# Fitting a nanobody to an SCP2 domain

A proline, its ring resting against aromatic side chains of the binder, is the landmark of this site. It lies in a loop near the C-terminal end of the target, an SCP2 domain-containing protein from Ectobacillus. The binder is a nanobody of 112 residues. All structures and binding outcomes here are computed predictions, and none has been tested by experiment.

Target sequence: MISLLQSFAMHAQGQEHLKPLLPKQERAVSFRFGGESCTIRLSQQGITVSEGEESVEVVTVQQEEDLQKLLAGAVRMQPLLRRKGMVYTGTYRTLLLLESLFYVSQPLEQGA

Starting nanobody: EVQLVESGGGLVQAGGSLRLSCVASGIISSLNFMAWYRQPPGNERDWVATILGDFTIYADSVKGRFTVSRDNAKNTLYLQMNSLEPEDTATYYCWDRDRNIWGQGTLVTVSS

Co-folded model of the target and the binder:
């Protein structure tokens, strides 16, 4: 799971339309999935993923498949929160940042 | 300039199988975020499957029937489709997220 998130972070870093949305001061969000955890750090300097729970702002993933679908752009974060596929503890400001981050997995508006 | 070309579509009876290919004109690696989408006649383009590194994920409607894979030596993404149903009738597109490019599509028609 952490290697998938690291690959996603590398992809997200290359997305020019995301860069203006990234904060100047680093924000950290931890993800729990089963017995594992990792922390995503987001700023205009970059996006990194490390092992361990290092933030008080936490996303708990009930099913690993839901995180995979989110990273693939197959679902959006708000529906997952509403049906409790994910549980988020943190500020609303960070939640909005996460939604912007995961939106990079959506195809651009034009097909082909 | 990288281009994607899908092939392998055609007419098949319900319960049959097809293997779609997506050949890239440039290098595809395990770090590429790639996906299959499909557009049923008169409908919007729907996500089918995604591959990123060793991770593969599928839409619920195709899970257990479809398999996505990649052959980096041939710069080719595959979609093996088994137990096809009439609802699988669509134009199938491959997508390279990192470069934000689509193939031209290949038509799959599943008759009852």
């Amino acid at each position: 799971m952490i290697s998938l998130l690291q690959s996603f972070a590398m992809h997200a870093q290359g997305q020019e339309h995301l860069k203006p949305l990234l904060p100047k001061q680093e924000r950290a969000v931890s993800f729990r999935f089963g017995g594992e955890s990792c922390t995503i750090r987001l700023s205009q300097q970059g996006i990194t993923v490390s092992e361990g729970e290092e933030s008080v702002e936490v996303v708990t993933v009930q099913q690993e498949e839901d995180l995979q679908k989110l990273l693939a752009g197959a679902v959006r974060m708000q529906p997952l929160l509403r049906r409790k596929g994910m549980v988020y503890t943190g500020t609303y400001r960070t939640l909005l940042l996460l939604e912007s981050l995961f939106y990079v997995s959506q195809p651009l508006e034009q097909g082909a | 300039e990288v281009q994607l070309v899908e092939s392998g579509g055609g007419l098949v009876q319900a319960g049959g199988s097809l293997r779609l290919s997506c050949v890239a004109s440039g290098i595809i690696s395990s770090l590429n975020f790639m996906a299959w989408y499909r557009q049923p006649p008169g409908n919007e383009r729907d996500w089918v499957a995604t591959i990123l590194g060793d991770f593969t994920i599928y839409a619920d409607s195709v899970k257990g029937r479809f398999t996505v894979s990649r052959d980096n030596a041939k710069n080719t993404l595959y979609l093996q489709m088994n137990s096809l149903e009439p609802e699988d009738t669509a134009t199938y597109y491959c997508w390279d997220r990192d470069r934000n490019i689509w193939g031209q599509g290949t038509l799959v028609t599943v008759s009852s």

Residues are numbered sequentially along each chain, without an antibody numbering scheme. The landmark is target Pro107, met by binder Tyr37, Trp95 and Trp102. The nanobody's CDR2 loop lies against the target's first helix and Gln68, while CDR3 reaches target His11 and the stretch from Val104 to Leu108. Each design makes one mutation in the parent, meaning the best design so far, and is compared with it.

## 1. Proline in place of Ile57

This mutation is predicted to impair binding severely. Ile57, in CDR2, packs against target Gln68, but with proline the complex cannot be modelled reliably. Proline restricts the backbone and lacks an amide hydrogen, so it may distort this segment.

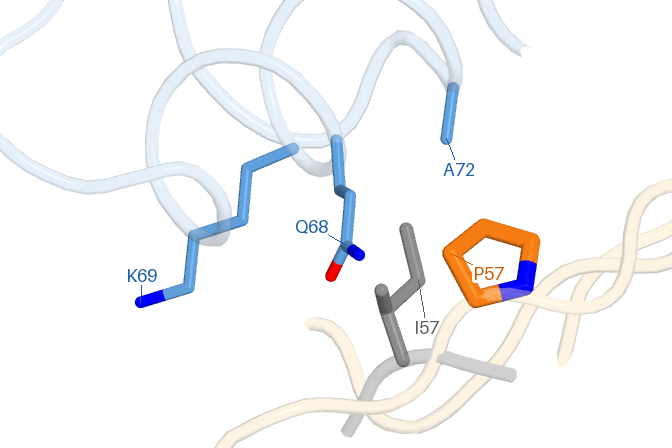
Proline in place of Ile57 near target Gln68, Lys69 and Ala72, with the old side chain gray, the new one orange and target residues blue. Only one of the repeated predictions is pictured each time, with dashes for its possible hydrogen bonds; some don't hold up in repeat predictions, and the text doesn't count them.

## 2. Aspartate in place of Asn100

Predicted binding is essentially unchanged, and the parent stays. Asn100, in CDR3, rests on target Leu108, whereas aspartate finds no lasting partner. New contacts elsewhere, including a hydrogen bond from binder Asp98's backbone to target Gln15, may offset the loss.

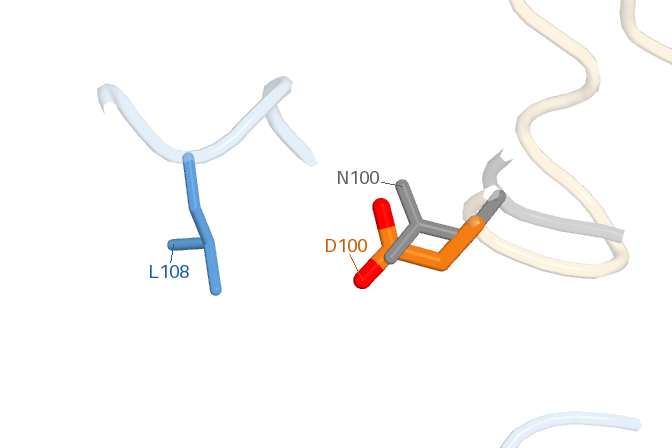
Aspartate in place of Asn100, beside target Leu108.

## 3. Isoleucine in place of Phe33

The change is predicted to impair binding greatly. Phe33, in CDR1, lies on target Ala72, and the mutant has no dependable bound arrangement. Isoleucine is also hydrophobic, but probably cannot fill the space of a broad ring.

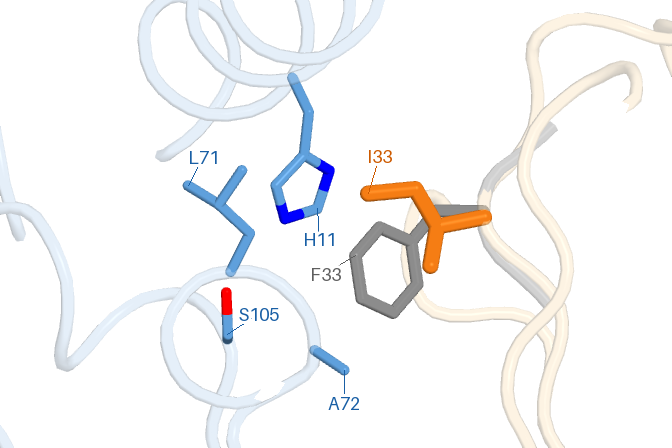
Isoleucine in place of Phe33, laid onto the parent's pose near target His11, Leu71, Ala72 and Ser105.

## 4. Leucine in place of Phe55

Leucine here is predicted to impair binding sharply. The CDR2 phenylalanine covers target Leu4, and with leucine the nanobody's placement becomes uncertain. A flat face may suit this patch of helix better than a forked chain.

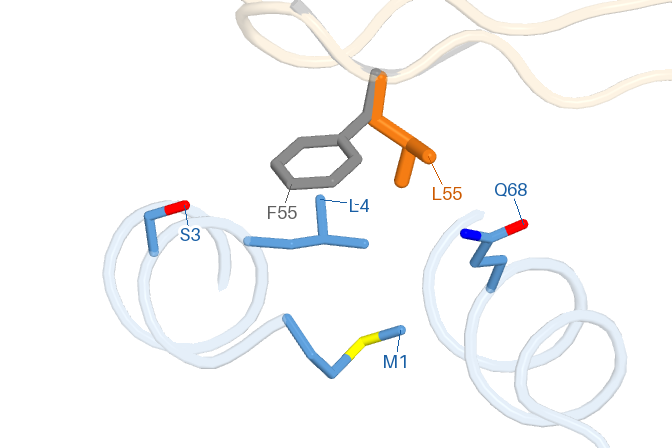
Leucine in place of Phe55, laid onto the parent's pose near target Ser3 and Leu4.

## 5. Tyrosine in place of Phe55

Binding is predicted to stay about the same. Tyrosine keeps the packing on target Leu4, touches Ser3 and hydrogen-bonds to the Leu4 backbone. The extra bond brings no clear benefit, perhaps because the hydroxyl must give up water to form it. Phenylalanine stays.

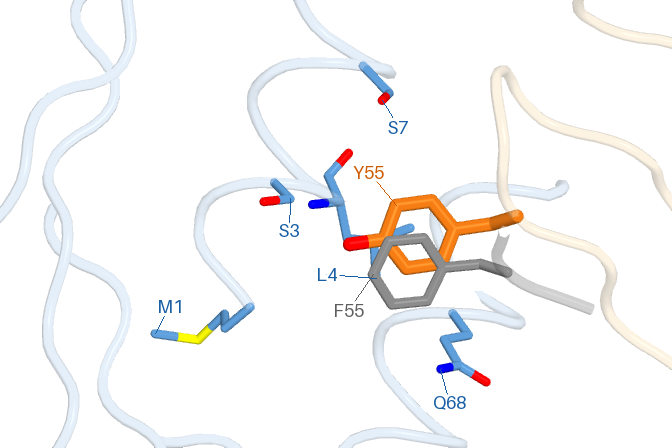
Tyrosine in place of Phe55, beside target Ser3, Leu4 and Ser7.

## 6. Aspartate in place of Arg97

This charge reversal is predicted to impair binding heavily. Arg97, in CDR3, hydrogen-bonds to target His11 and the Val104 backbone, and packs on both residues and Ser105. The mutant yields no convincing complex. Aspartate cannot donate a hydrogen bond to a backbone carbonyl, and its charge may be unwelcome there.

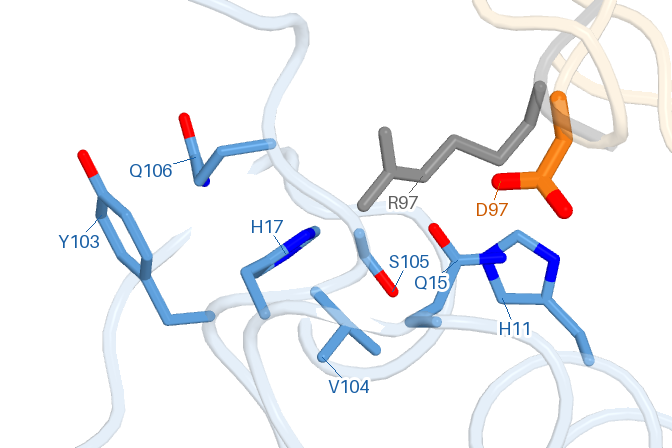
Aspartate in place of Arg97, laid onto the parent's pose near target His11, Val104 and Ser105.

## 7. Arginine in place of Asn100

Arginine is predicted to improve binding, and this design becomes the parent. It keeps asparagine's contact with target Leu108 and also reaches His17, packing against it and forming a hydrogen bond. A long chain with donors at its tip seems able to span both.

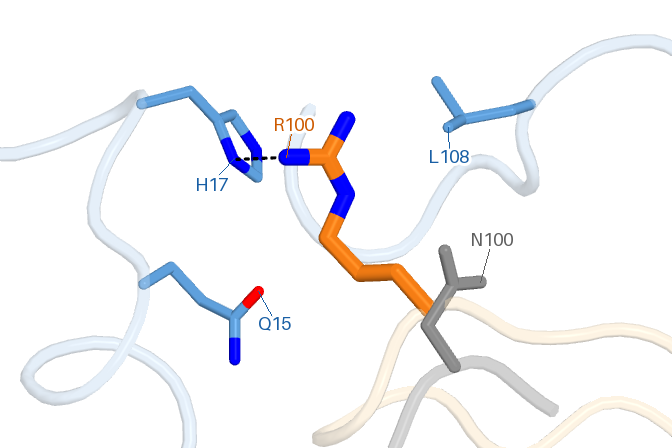
Arginine in place of Asn100, among target Gln15, His17 and Leu108.

## 8. Isoleucine in place of Phe55

The mutation is predicted to impair binding by a wide margin. In the current parent, Phe55 lies across target Ser3 and Leu4, but isoleucine gives no trustworthy pose. As with leucine, hydrophobicity alone appears insufficient.

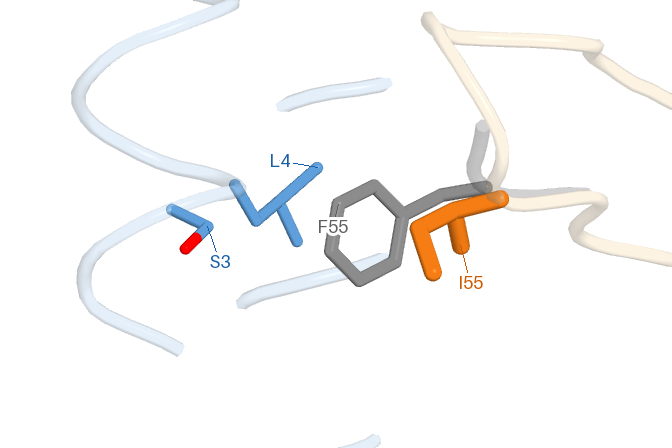
Isoleucine in place of Phe55, laid onto the parent's pose near target Ser3 and Leu4.

## 9. Tyrosine in place of Phe55

With Arg100 present, tyrosine is predicted to impair binding. It keeps the packing on target Ser3 and Leu4 and again bonds to the Leu4 backbone, so the contacts do not explain the decline. A mutation tolerated in one parent can be costly in another.

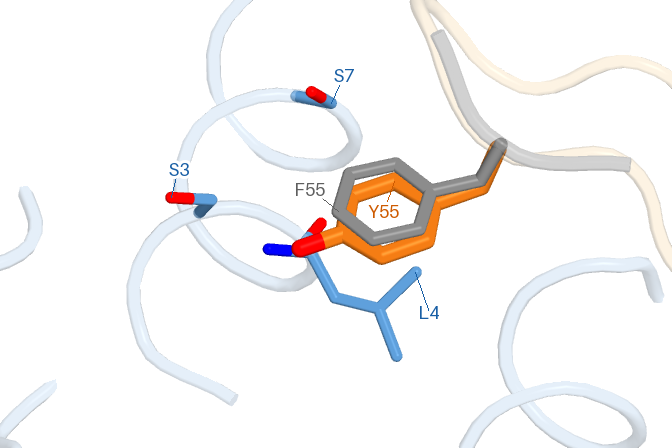
Tyrosine in place of Phe55 in the Arg100 parent, beside target Ser3, Leu4 and Ser7.

## 10. Asparagine in place of Arg97

This mutation is predicted to improve binding and is carried forward with Arg100. In the parent, Arg97 hydrogen-bonds to target Gln15 and the Val104 backbone, and packs on Gln15, Val104 and Ser105. Asn97 holds only Gln15, through its own backbone, and binder Phe33 loses touch with target Phe8.

Arg100, however, now bonds to the backbone of target Val104, Ser105 and Gln106. The shorter, neutral residue plausibly makes room for it, so the gain may arise at a neighbouring position.

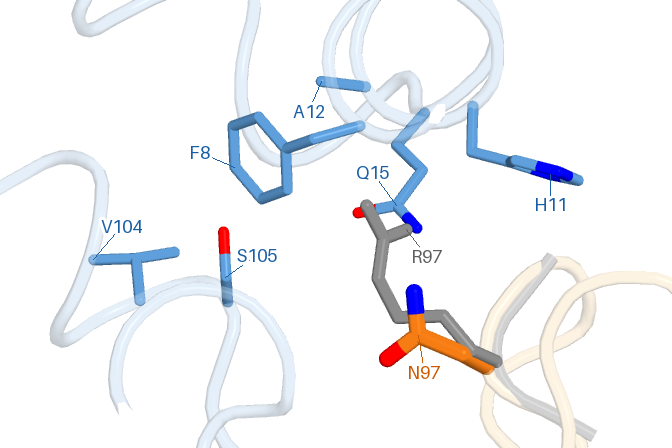
Asparagine in place of Arg97, near target His11, Gln15, Val104 and Ser105.

## 11. Leucine in place of Ile57

Swapping these isomers is predicted to impair binding greatly. Leucine retains target Gln68 and adds Leu4, and other packing appears nearby, while binder Arg100 loses its bond to the target's Ser105 backbone. The contacts hardly account for so large a drop. Isoleucine's branching close to the backbone may help shape this segment.

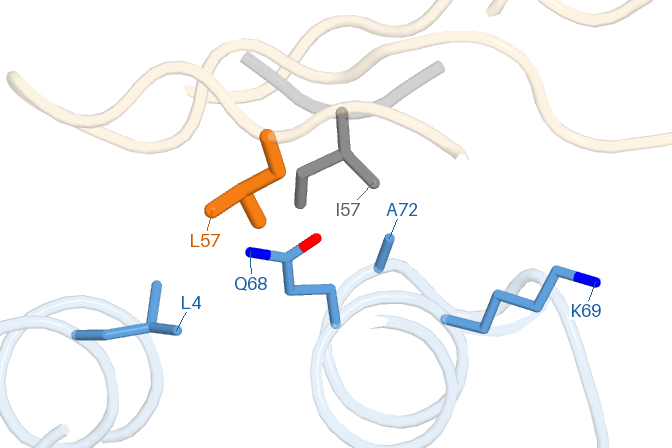
Leucine in place of Ile57, near target Leu4 and Gln68.

## 12. Glutamate in place of Trp95

Glutamate is predicted to impair binding severely. Trp95, in CDR3, packs on target Pro107 and Leu108, and the mutant has no well-defined docking position. A small charged group is probably a poor substitute for a large ring against these nonpolar residues.

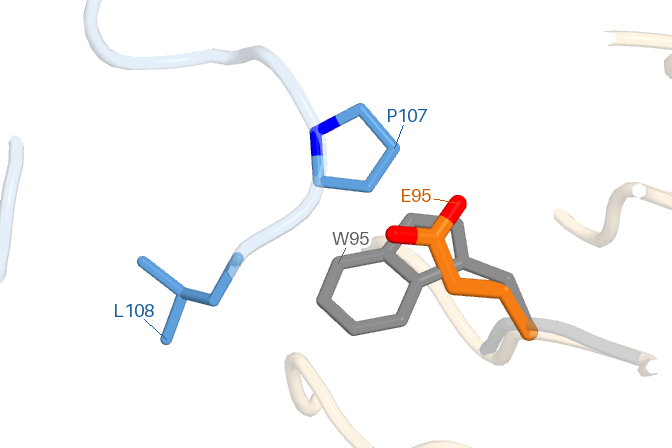
Glutamate in place of Trp95, laid onto the parent's pose near target Pro107 and Leu108.

## 13. Isoleucine in place of Arg100

The substitution is predicted to impair binding drastically. Arg100 rests on target His17 and bonds to the backbone from Val104 to Gln106. Isoleucine's side chain cannot make such bonds, which may be why no reliable complex emerges.

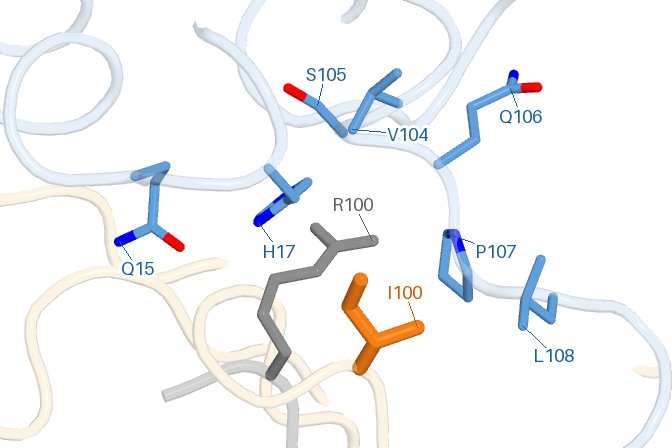
Isoleucine in place of Arg100, near target His17, Val104, Ser105 and Gln106.

## 14. Leucine in place of Phe55

In this parent too, leucine is predicted to impair binding sharply. It keeps target Leu4 but trades Ser3 for Gln68. Although binder Asn97 gains contact with target His11, binder Leu52 leaves Phe8, Asp98 stops packing on His11, and Arg100 releases the Ser105 backbone. The ring may help seat the whole nanobody.

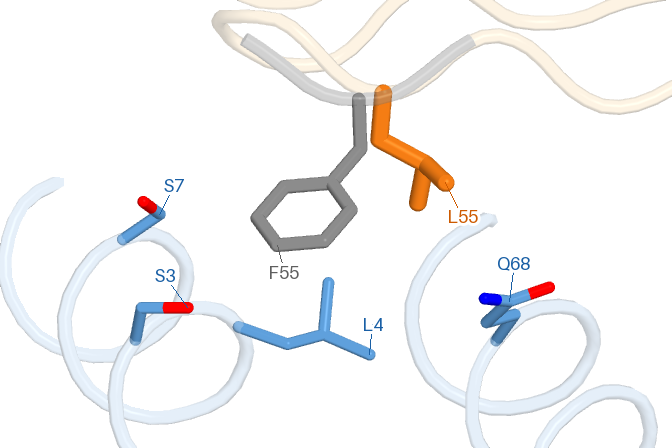
Leucine in place of Phe55, near target Ser3, Leu4 and Gln68.

## 15. Glycine in place of Asp54

Glycine is predicted to improve binding, making this design the new parent. Neither residue at this CDR2 position touches the target consistently. Elsewhere, binder Phe33 regains target Phe8, Trp47 meets Ala72, and Asn97 bonds to the Val104 backbone, while Arg100 loses its bond to Ser105. The effect is presumably indirect: glycine may let the loop turn more easily, or removing the charge may help.

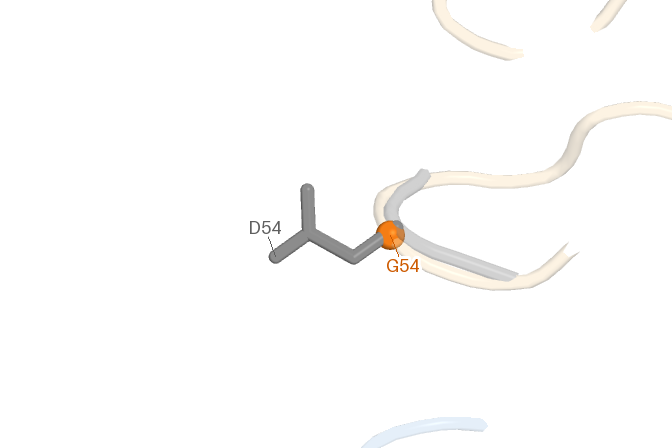
Glycine in place of Asp54, with no target residue close enough to be drawn.

## 16. Arginine in place of Phe55

The mutation is predicted to impair binding. Arginine keeps target Leu4 and forms a salt bridge with Glu64, but gives up Ser3. Binder Arg100 recovers the Ser105 backbone, while Trp95 loses target Leu108 and Asn97 loses Val104. The salt bridge apparently does not repay the loss of the ring.

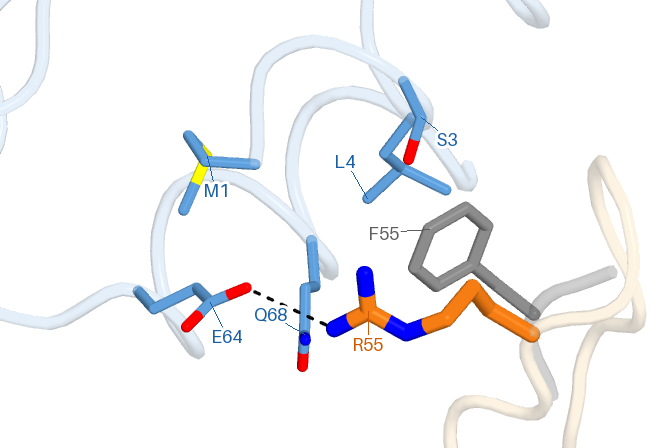
Arginine in place of Phe55, near target Ser3, Leu4 and Glu64.

## 17. Leucine in place of Arg100

Leucine is predicted to impair binding greatly. It packs on target His17 and Leu108, but arginine's bonds to the Val104 and Gln106 backbone disappear, as does the bond from binder Asn97 to target Gln15. Together with the isoleucine result, this suggests that packing cannot replace the hydrogen bonding here.

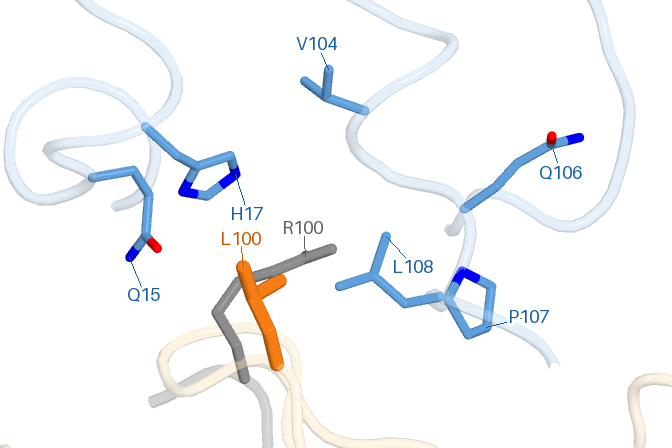
Leucine in place of Arg100, near target His17, Val104, Gln106 and Leu108.

## 18. Glutamate in place of Ile57

This change is predicted to impair binding severely. Isoleucine packs on target Gln68, whereas glutamate leaves the binding arrangement unresolved. As with proline and leucine, losing isoleucine's shape may be the problem, perhaps compounded by negative charge near target Glu65.

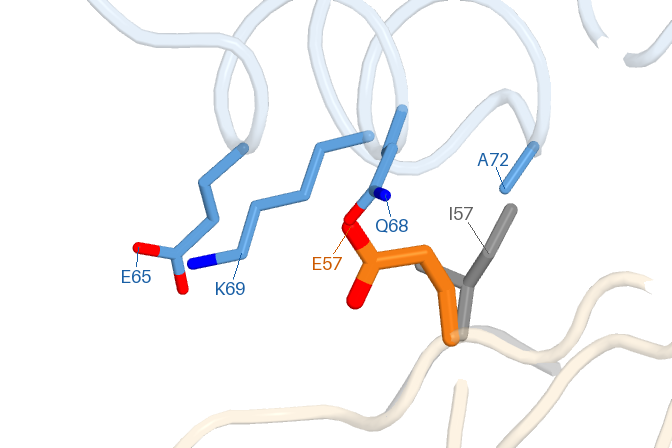
Glutamate in place of Ile57, laid onto the parent's pose near target Glu65, Gln68 and Lys69.

## What the predictions favor

The best design is design 15, which carries Gly54, Asn97 and Arg100. Its interface is modelled with confidence, and it is predicted to bind far better than the starting nanobody.

Its sequence: EVQLVESGGGLVQAGGSLRLSCVASGIISSLNFMAWYRQPPGNERDWVATILGGFTIYADSVKGRFTVSRDNAKNTLYLQMNSLEPEDTATYYCWDNDRRIWGQGTLVTVSS

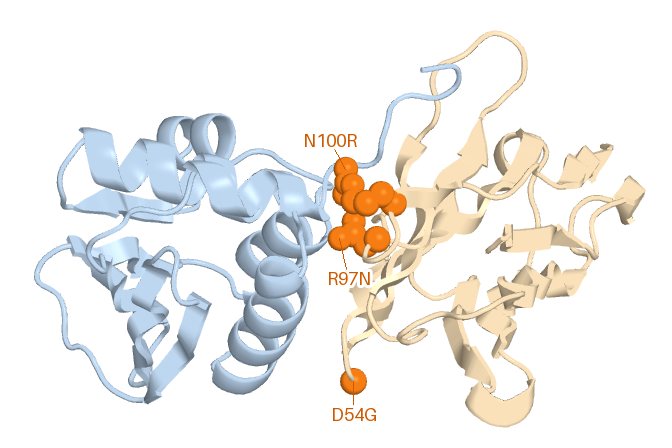
The whole final complex, with the target pale blue, the binder pale orange and the side chains that differ from the start as orange spheres.

The predictions favor aromatic rings at three binder positions: Phe33 against target Phe8 and His11, Phe55 over Ser3 and Leu4, and Trp95 on Pro107 and Leu108. Beside target Gln68, position 57 prefers isoleucine to every alternative tried.

In CDR3, they favor a long hydrogen-bond donor, Arg100, reaching target His17 and the backbone of Val104 and Gln106, paired with the small, neutral Asn97. In CDR2, glycine suits position 54 without touching the target.

Framework contacts complete the interface, though no mutation tests them. Binder Tyr37 and Trp102 flank target Pro107, Trp47 covers Lys69, Ala72 and Ala74, and Asp60 and Lys63 form salt bridges with target Lys69 and Glu65 respectively.

The predictions argue against aliphatic replacements at 33, 55 and 100, and against acidic ones at 57, 95 and 97. They also caution against judging a mutation by one new bond: at position 55, neither an added hydrogen bond nor a salt bridge outperforms phenylalanine.